# Designing an antibody Fv against a HicA family toxin

Target, a type II toxin-antitoxin system HicA family toxin: MPKLGPISLRVFIARMKKFGFAGPHQEGKHPYMVKETVTLTVPNPHDGEISQDLLIRLLRQAGITRAEWMNWEG

Starting Fv, with heavy (HC) and light (LC) chains each numbered sequentially: VH: QVQLVQSGAEVKKPGSSVKVSCKASGYTFSPNAISWVRQAPGQGLEYLGIIIIIVSKANYNEKFKGRVTITADKSTSTAYMELSSLRSEDTAVYYCARSVQDGSGHYGPMDVWGQGTMVTVSS VL: DVVMTQSPLSLPVTLGQPASISCRSSQSIPEDSPYQGLYWFQQRPGQSPRRLIYKFSNRASGVPDRFSGSGSGTDFTLKISRVEAEDVGVYYCMQLQGSRMTFGQGTKLEIK

Modelled complex:
Amino acid sequence: MPKLGPISLRVFIARMKKFGFAGPHQEGKHPYMVKETVTLTVPNPHDGEISQDLLIRLLRQAGITRAEWMNWEG
Amino acid sequence: QVQLVQSGAEVKKPGSSVKVSCKASGYTFSPNAISWVRQAPGQGLEYLGIIIIIVSKANYNEKFKGRVTITADKSTSTAYMELSSLRSEDTAVYYCARSVQDGSGHYGPMDVWGQGTMVTVSS
Amino acid sequence: DVVMTQSPLSLPVTLGQPASISCRSSQSIPEDSPYQGLYWFQQRPGQSPRRLIYKFSNRASGVPDRFSGSGSGTDFTLKISRVEAEDVGVYYCMQLQGSRMTFGQGTKLEIK
């Protein structure tokens, strides 16, 4: 399987939308994405890139398995 | 220190409407949700609906078929529940309760409850 | 619609003894979804409900360790290892499915 790698914030947001998350919705300093009752704070990474460790945490919060994430379009 | 403070008791006639407020304090209001639950005298808990505040989206228990409206005002950290076309069967204590993500990223529904608002519907 | 069925509906217990409350759902509730879960609430006489257990088995803050939740699929249990006088009240299970929440009928716990 391909490595769960770091990704750009832009790619992360686009892919989250394919998993049914709406947004981002800006609320003060914190942008959020929402699906049903799950509200996910969108990170503001130092270099515009989401690390592997941060991505793992975000996917767990969103209820997206690594397999689902890696196979969204192939 | 987290509190949900509801508006006071109301006495209403059948066919009218009631709007109950729920003022939140001690936490960040907008990224969270407020649920509404009622309890008729001597009865169990009945879910009315929830508002996801950041997207201003409410979802309702189908039983109420368009009689309930749930809103929120971010500037005052206040949620509202309006129930229209009141019947005597709507006599109940109405509660608001917040839902917030716990530290694991899972939603924690109804972790803090308001004190309740008695609504009495009588002819 | 998911139906939540509690048993017993009335539970007299001798002080200091264990108590067990059953909750059954009409549909299986997966354990690993942020969109679904099983919860327990306590309502003491004259008070608002309070959350006891979130996501099947996690005790809410300030809930004594004599309370525990267990079960999976369609069958769930709330246990009190040693009933105290302050435990008198009505206990509700609740399931979450997306934005939809459904309570059981309640179990009234009383000291005999």

All structures here are predicted, and the binding outcomes are computed from them rather than measured.

## 1. What happens with tyrosine in place of HC Gln101 and asparagine in place of LC Gly98?

Prediction: The variant is expected to be a weaker binder than the starting design, which remains the reference. Originally, Gln101 in CDR-H3 hydrogen-bonds to the backbone of target Thr39, and the backbone of Gly98 in CDR-L3 bonds to target Thr37. The variant cannot be placed reliably, so its contacts are unknown.

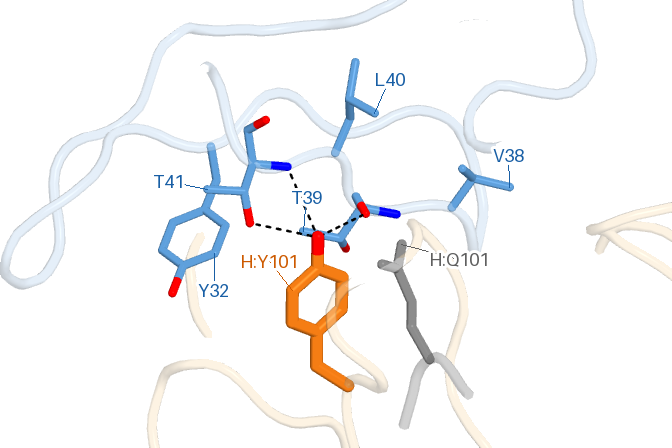
Tyrosine (orange) in place of HC Gln101 (gray), with target Tyr32, Val38 and Thr39 (blue). Here and below, any dashes link polar atoms that lie close in one sampled model; the text follows the consensus of the predictions, so the two can differ.

## 2. What about valine in place of HC Pro31 and alanine in place of LC Tyr35?

Prediction: A weaker binder is expected. In the reference, Pro31 in CDR-H1 rests against target Tyr32. Tyr35 in CDR-L1 lies against target Lys35, Glu36 and Val38 and hydrogen-bonds to the Ala62 backbone. Alanine probably cannot span that patch, though no dependable pose shows this.

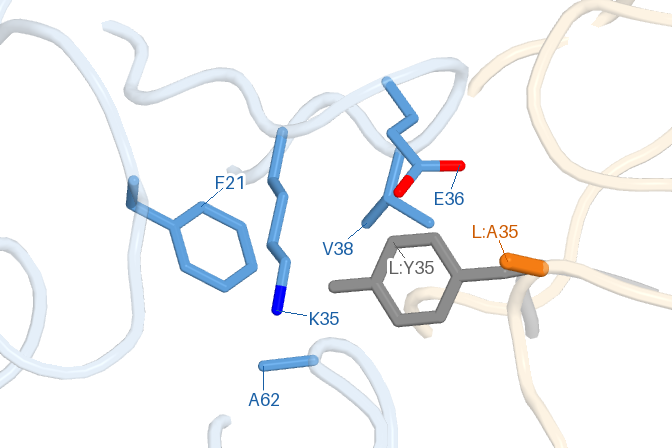
Alanine in place of LC Tyr35, overlaid on the reference pose beside target Lys35, Glu36 and Val38.

## 3. How does leucine in place of HC Ser104 fare with glutamate in place of LC Tyr35?

Prediction: This pair is expected to make a weaker binder. Ser104 in CDR-H3 only grazes target Gln61, so trading the LC aromatic ring for a negative charge near target Glu36 may matter more. The new arrangement is uncertain.

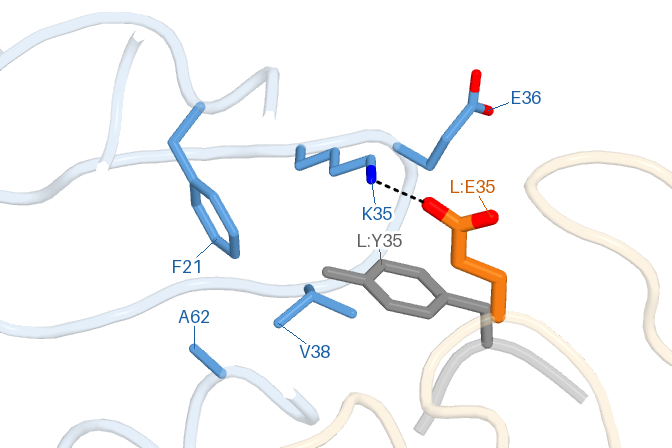
Glutamate in place of LC Tyr35, with target Lys35, Glu36 and Val38.

## 4. What follows from histidine in place of HC Ile54 and glutamate in place of LC Pro34?

Prediction: The Fv is expected to be a weaker binder. Ile54 in CDR-H2 nestles among target strand residues His25, Glu27, Tyr32 and Val34, while Pro34 in CDR-L1 meets target Val38 and Gly63. Polar replacements may suit this packing poorly, but the variant has no trustworthy pose.

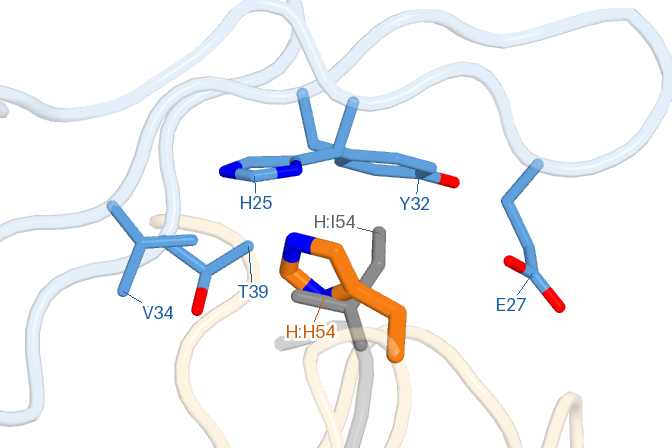
Histidine in place of HC Ile54, overlaid on the reference pose beside target His25, Tyr32 and Val34.

## 5. What about glutamine in place of LC Tyr35 and tyrosine in place of LC Gly98?

Prediction: The expectation is a weaker binder. Glutamine removes the ring lying against target Val38, and tyrosine adds bulk where the LC backbone meets target Thr37. Either could hurt, and the new contacts are unresolved.

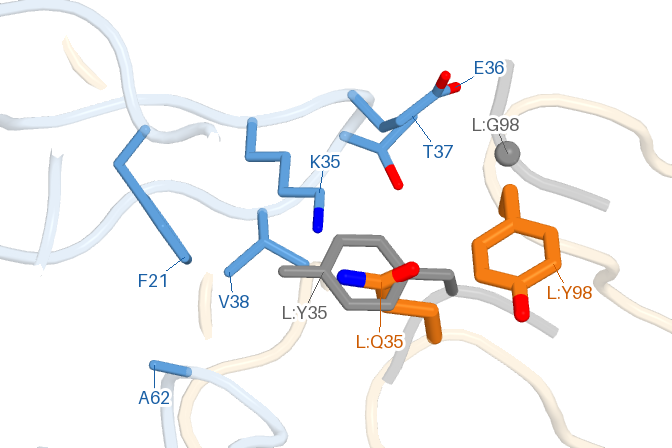
Glutamine in place of LC Tyr35 and tyrosine in place of LC Gly98, with target Glu36, Thr37 and Val38.

## 6. What happens with histidine in place of HC Gln101 and leucine in place of HC Tyr107?

Prediction: This variant is expected to be a stronger binder and becomes the reference. Where glutamine bonds to the backbone of target Thr39, histidine hydrogen-bonds to Thr39 and to the target Thr37 backbone. Leucine gives up tyrosine's bond to Thr39 but still leans on Thr37.

Nearby, HC Gly105 gains a backbone-to-backbone bond with target Thr39, and HC His106 bonds to the backbone of target Gln61. Together, the mutations may seat CDR-H3 better along the target strand.

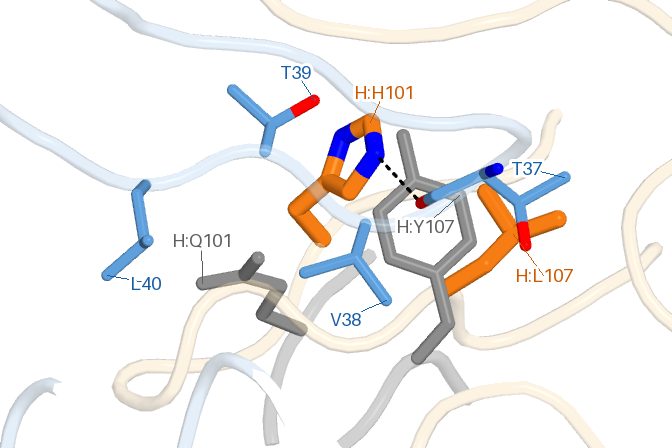
Histidine in place of HC Gln101 and leucine in place of HC Tyr107, with target Thr37, Val38 and Thr39.

## 7. How does leucine in place of HC Val55 fare with arginine in place of LC Pro34?

Prediction: A much weaker binder is expected. Val55 in CDR-H2 touches target His25 and Val34, and LC Pro34 fits against target Val38 and Gly63. Larger side chains may crowd these spots, although the modelled placement is too uncertain to tell.

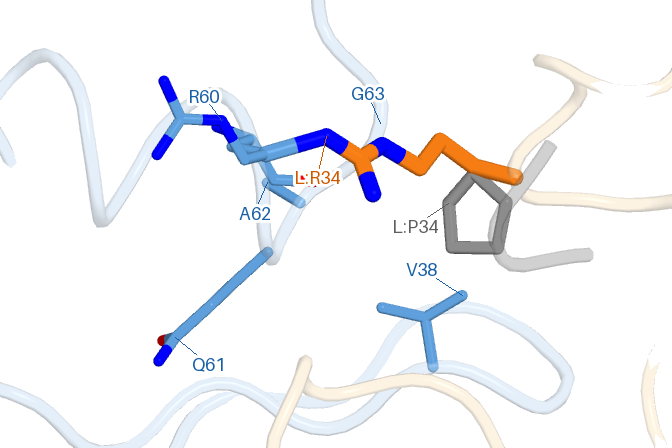
Arginine in place of LC Pro34, with target Val38, Arg60 and Gly63.

## 8. What about isoleucine in place of HC Pro31 and tyrosine in place of HC Gly103?

Prediction: The result is expected to be a stronger binder, and both mutations join the reference. Proline by now only brushes target Tyr32, whereas isoleucine packs against both Tyr32 and Glu27, plausibly through its longer nonpolar reach. In CDR-H3, Gly103 skims target Gln61 and tyrosine finds no lasting contact. Neither mutation is tested alone.

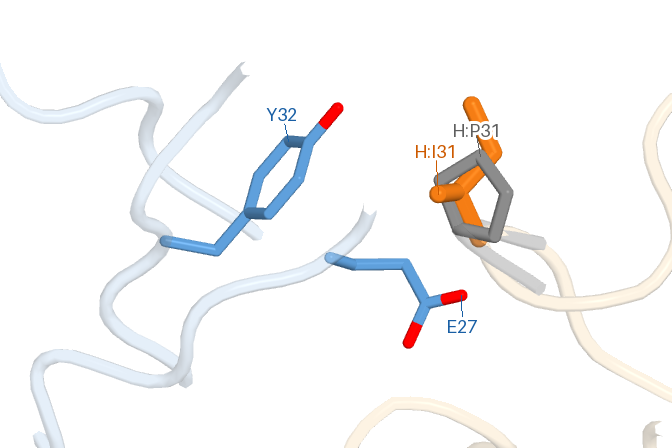
Isoleucine in place of HC Pro31, with target Glu27 and Tyr32.

## 9. What follows from phenylalanine in place of HC Ile54 and alanine in place of LC Pro34?

Prediction: This Fv is expected to be a far weaker binder. In the reference, HC Ile54 sits against target His25, Tyr32 and Thr39, and LC Pro34 against target Val38 and Gly63. Both replacements are nonpolar, suggesting that shape matters, but no reliable pose emerges.

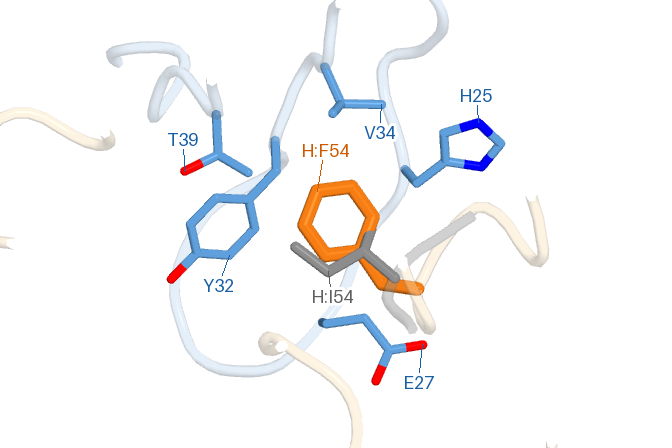
Phenylalanine in place of HC Ile54, with target His25, Tyr32 and Thr39.

## 10. What happens with leucine in place of HC His101 and aspartate in place of LC Pro34?

Prediction: Together they are expected to give a much weaker binder. Leucine cannot reproduce histidine's hydrogen bond to the target Thr37 backbone, and aspartate brings charge to a position facing nonpolar target Val38. Both explanations are tentative because the variant's placement is unclear.

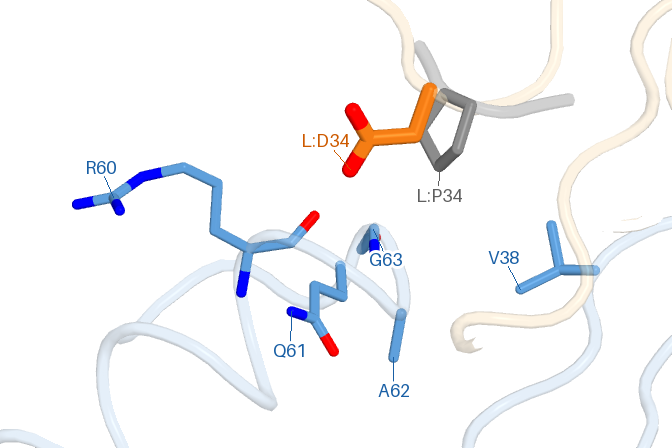
Aspartate in place of LC Pro34, overlaid on the reference pose beside target Val38 and Gly63.

## 11. How does lysine in place of HC Ile31 fare with tryptophan in place of LC Tyr35?

Prediction: The variant is expected to be a much weaker binder. Lysine keeps contact with target Glu27 but loses Tyr32. Tryptophan retains tyrosine's packing and reaches target Phe21, yet lacks the bond to the Ala62 backbone. HC Ile54 also trades target His25 for Glu27. The losses apparently outweigh the gains, which include a bond from the LC Ser99 backbone to target Glu36.

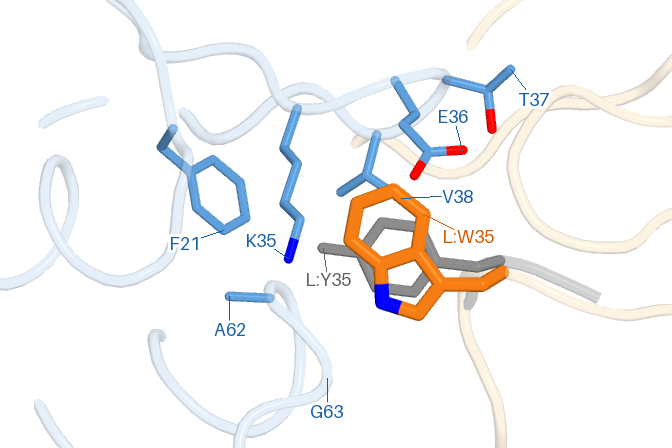
Tryptophan in place of LC Tyr35, with target Phe21, Lys35, Val38 and Ala62.

## 12. What about arginine in place of both HC Gly105 and LC Gly98?

Prediction: A weaker binder is expected. The glycines' backbone bonds to target Thr39 and Thr37 disappear. The HC arginine finds no steady partner, and the LC arginine merely brushes target Glu36. HC His101 and His106 lose their hydrogen bonds too, suggesting that the added bulk displaces CDR-H3.

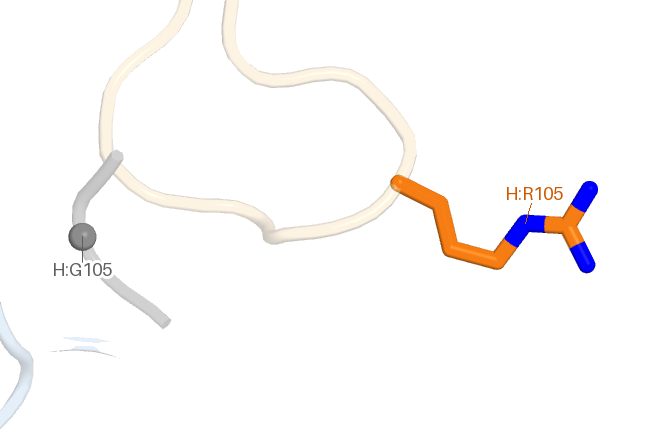
Arginine in place of HC Gly105, with the reference overlaid on the variant's pose.

## 13. What follows from asparagine in place of both LC Tyr35 and LC Ser99?

Prediction: This is expected to be a far weaker binder. Ser99 in CDR-L3 only skims target Glu36 and Thr37, so losing tyrosine's broad packing and its bond to target Ala62 seems the likelier cause. There is no dependable pose to confirm it.

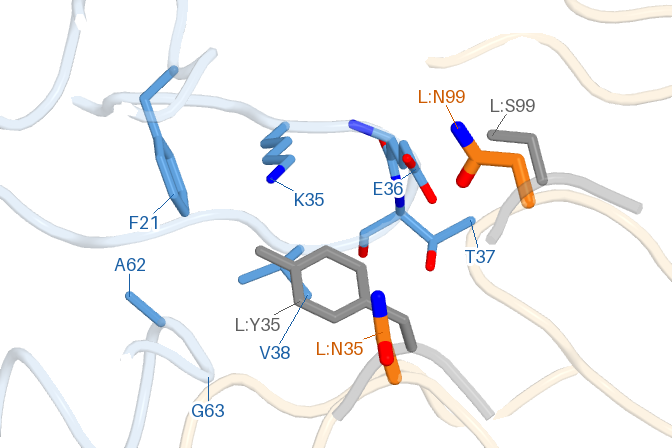
Asparagine in place of LC Tyr35 and LC Ser99, overlaid on the reference pose beside target Glu36, Thr37 and Val38.

## 14. What happens with glutamine in place of HC His106 and tyrosine in place of HC Leu107?

Prediction: The pair is expected to yield a weaker binder. Histidine rests on target Val38 and Gln61 and bonds to the latter's backbone, while leucine touches target Thr37. Neither replacement holds a contact. HC Ser104 and Gly105 also let go of target Gln61 and Thr39, respectively, so the loop's contacts appear interdependent.

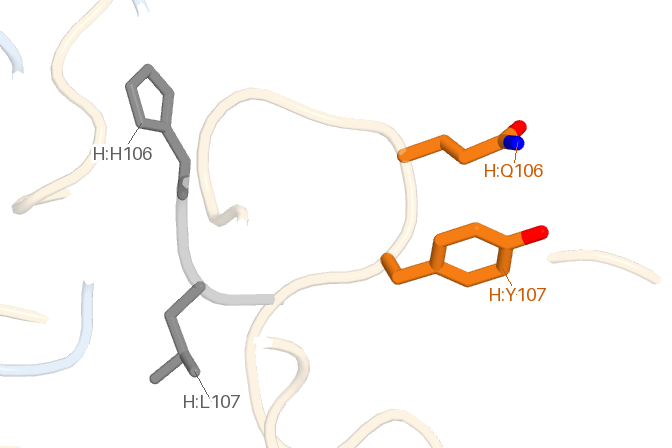
Glutamine in place of HC His106 and tyrosine in place of HC Leu107, with the reference overlaid on the variant's pose.

## 15. How does methionine in place of HC Gly105 fare with valine in place of HC Leu107?

Prediction: The expected result is a weaker binder. Glycine's bond to target Thr39 and leucine's contact with target Thr37 go unreplaced, and HC His106 releases target Gln61. Methionine may hinder the backbone's close approach, while valine may be too short.

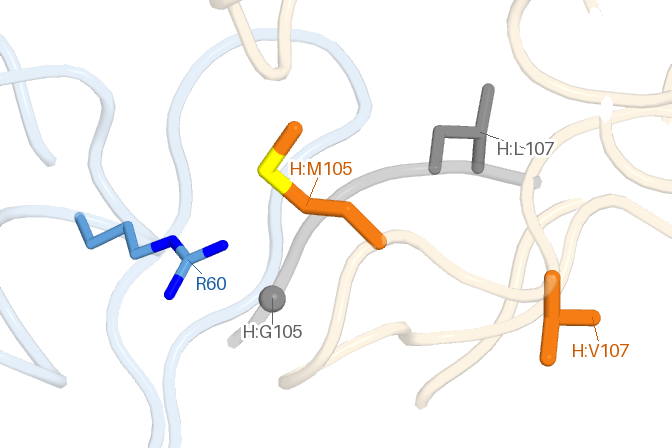
Methionine in place of HC Gly105 and valine in place of HC Leu107, with target Arg60 and the reference overlaid on the variant's pose.

## 16. What about glycine in place of HC Leu107 and tyrosine in place of LC Gly98?

Prediction: A far weaker binder is expected. Target Thr37 loses its contacts with both positions and with HC Ile52 and His101. The new tyrosine, HC Ile52 and LC Ser99 engage target Glu36, which seems a poor substitute for surrounding Thr37.

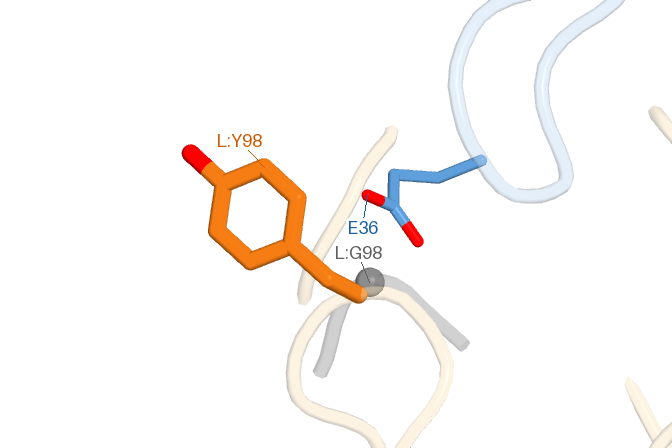
Tyrosine in place of LC Gly98, with target Glu36.

## 17. What follows from proline in place of HC Ile31 and tryptophan in place of HC Leu107?

Prediction: The Fv is expected to be a much weaker binder. Proline keeps target Tyr32, loses Glu27 and gains a bond from its backbone to Thr39. Tryptophan still touches target Thr37, but HC His101 switches from the Thr37 backbone to that of Thr39, and HC Gly105 loses its bond. The bulky ring may push CDR-H3 out of register.

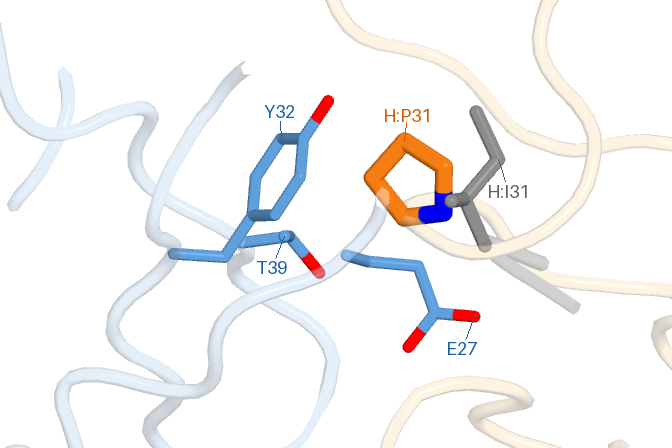
Proline in place of HC Ile31, with target Glu27, Tyr32 and Thr39.

## 18. What happens with lysine in place of LC Glu31 and serine in place of LC Gln36?

Prediction: The variant is expected to be a stronger binder and becomes the reference. Neither CDR-L1 position touches the target steadily before or after mutation, so the contacts do not explain the gain.

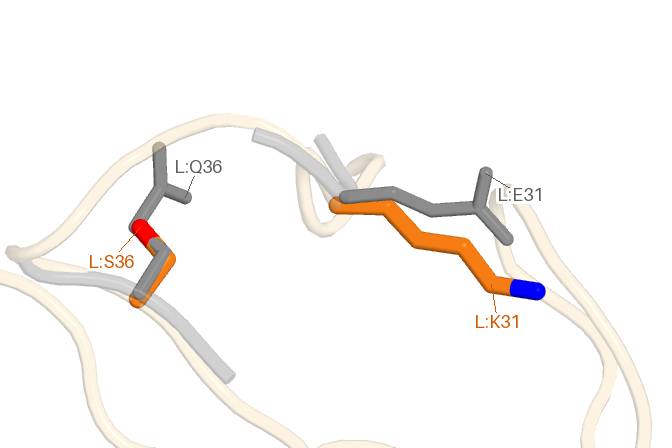
Lysine in place of LC Glu31 and serine in place of LC Gln36.

## What does this target want from a binder?

The best design overall is variant 18: VH: QVQLVQSGAEVKKPGSSVKVSCKASGYTFSINAISWVRQAPGQGLEYLGIIIIIVSKANYNEKFKGRVTITADKSTSTAYMELSSLRSEDTAVYYCARSVHDYSGHLGPMDVWGQGTMVTVSS VL: DVVMTQSPLSLPVTLGQPASISCRSSQSIPKDSPYSGLYWFQQRPGQSPRRLIYKFSNRASGVPDRFSGSGSGTDFTLKISRVEAEDVGVYYCMQLQGSRMTFGQGTKLEIK

It carries HC Ile31, His101, Tyr103 and Leu107, plus LC Lys31 and Ser36. It is expected to be a much stronger binder than the starting design, with moderate confidence in its modelled interface.

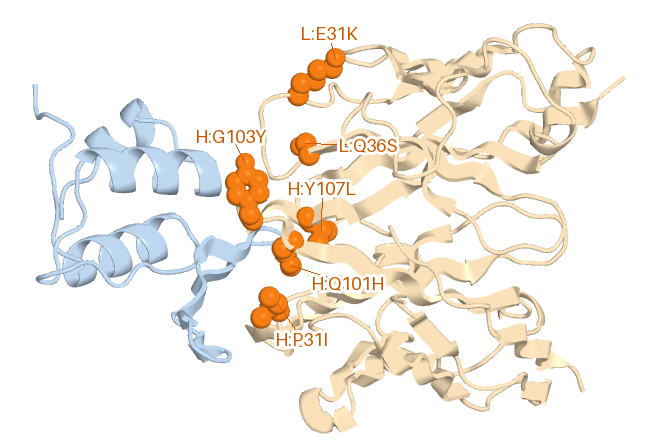
The final complex, with the target pale blue, the binder pale orange and side chains that differ from the start as orange spheres.

Because the mutations come in pairs, preferences at single positions are inferences. Around target Thr37, Val38 and Thr39, the predictions favor a close fit built on backbone hydrogen bonds. That means glycine at HC 105 and LC 98, a hydrogen-bonding histidine at HC 101 and a medium-sized leucine at HC 107, with HC His106 reaching target Gln61.

Against target His25, Glu27, Tyr32 and Val34, they favor branched nonpolar side chains at HC 31, 54 and 55. Glu27 also takes a hydrogen bond from HC Ser30 and a salt bridge from framework HC Lys74. By target Val38, Ala62 and Gly63, they favor compact LC Pro34 alongside LC Tyr35, which offers both aromatic packing and a hydrogen bond.

The predictions weigh against replacing those two LC residues, adding side chains at HC Gly105 or LC Gly98, putting a ring at HC 54, or making HC 107 larger or smaller than leucine.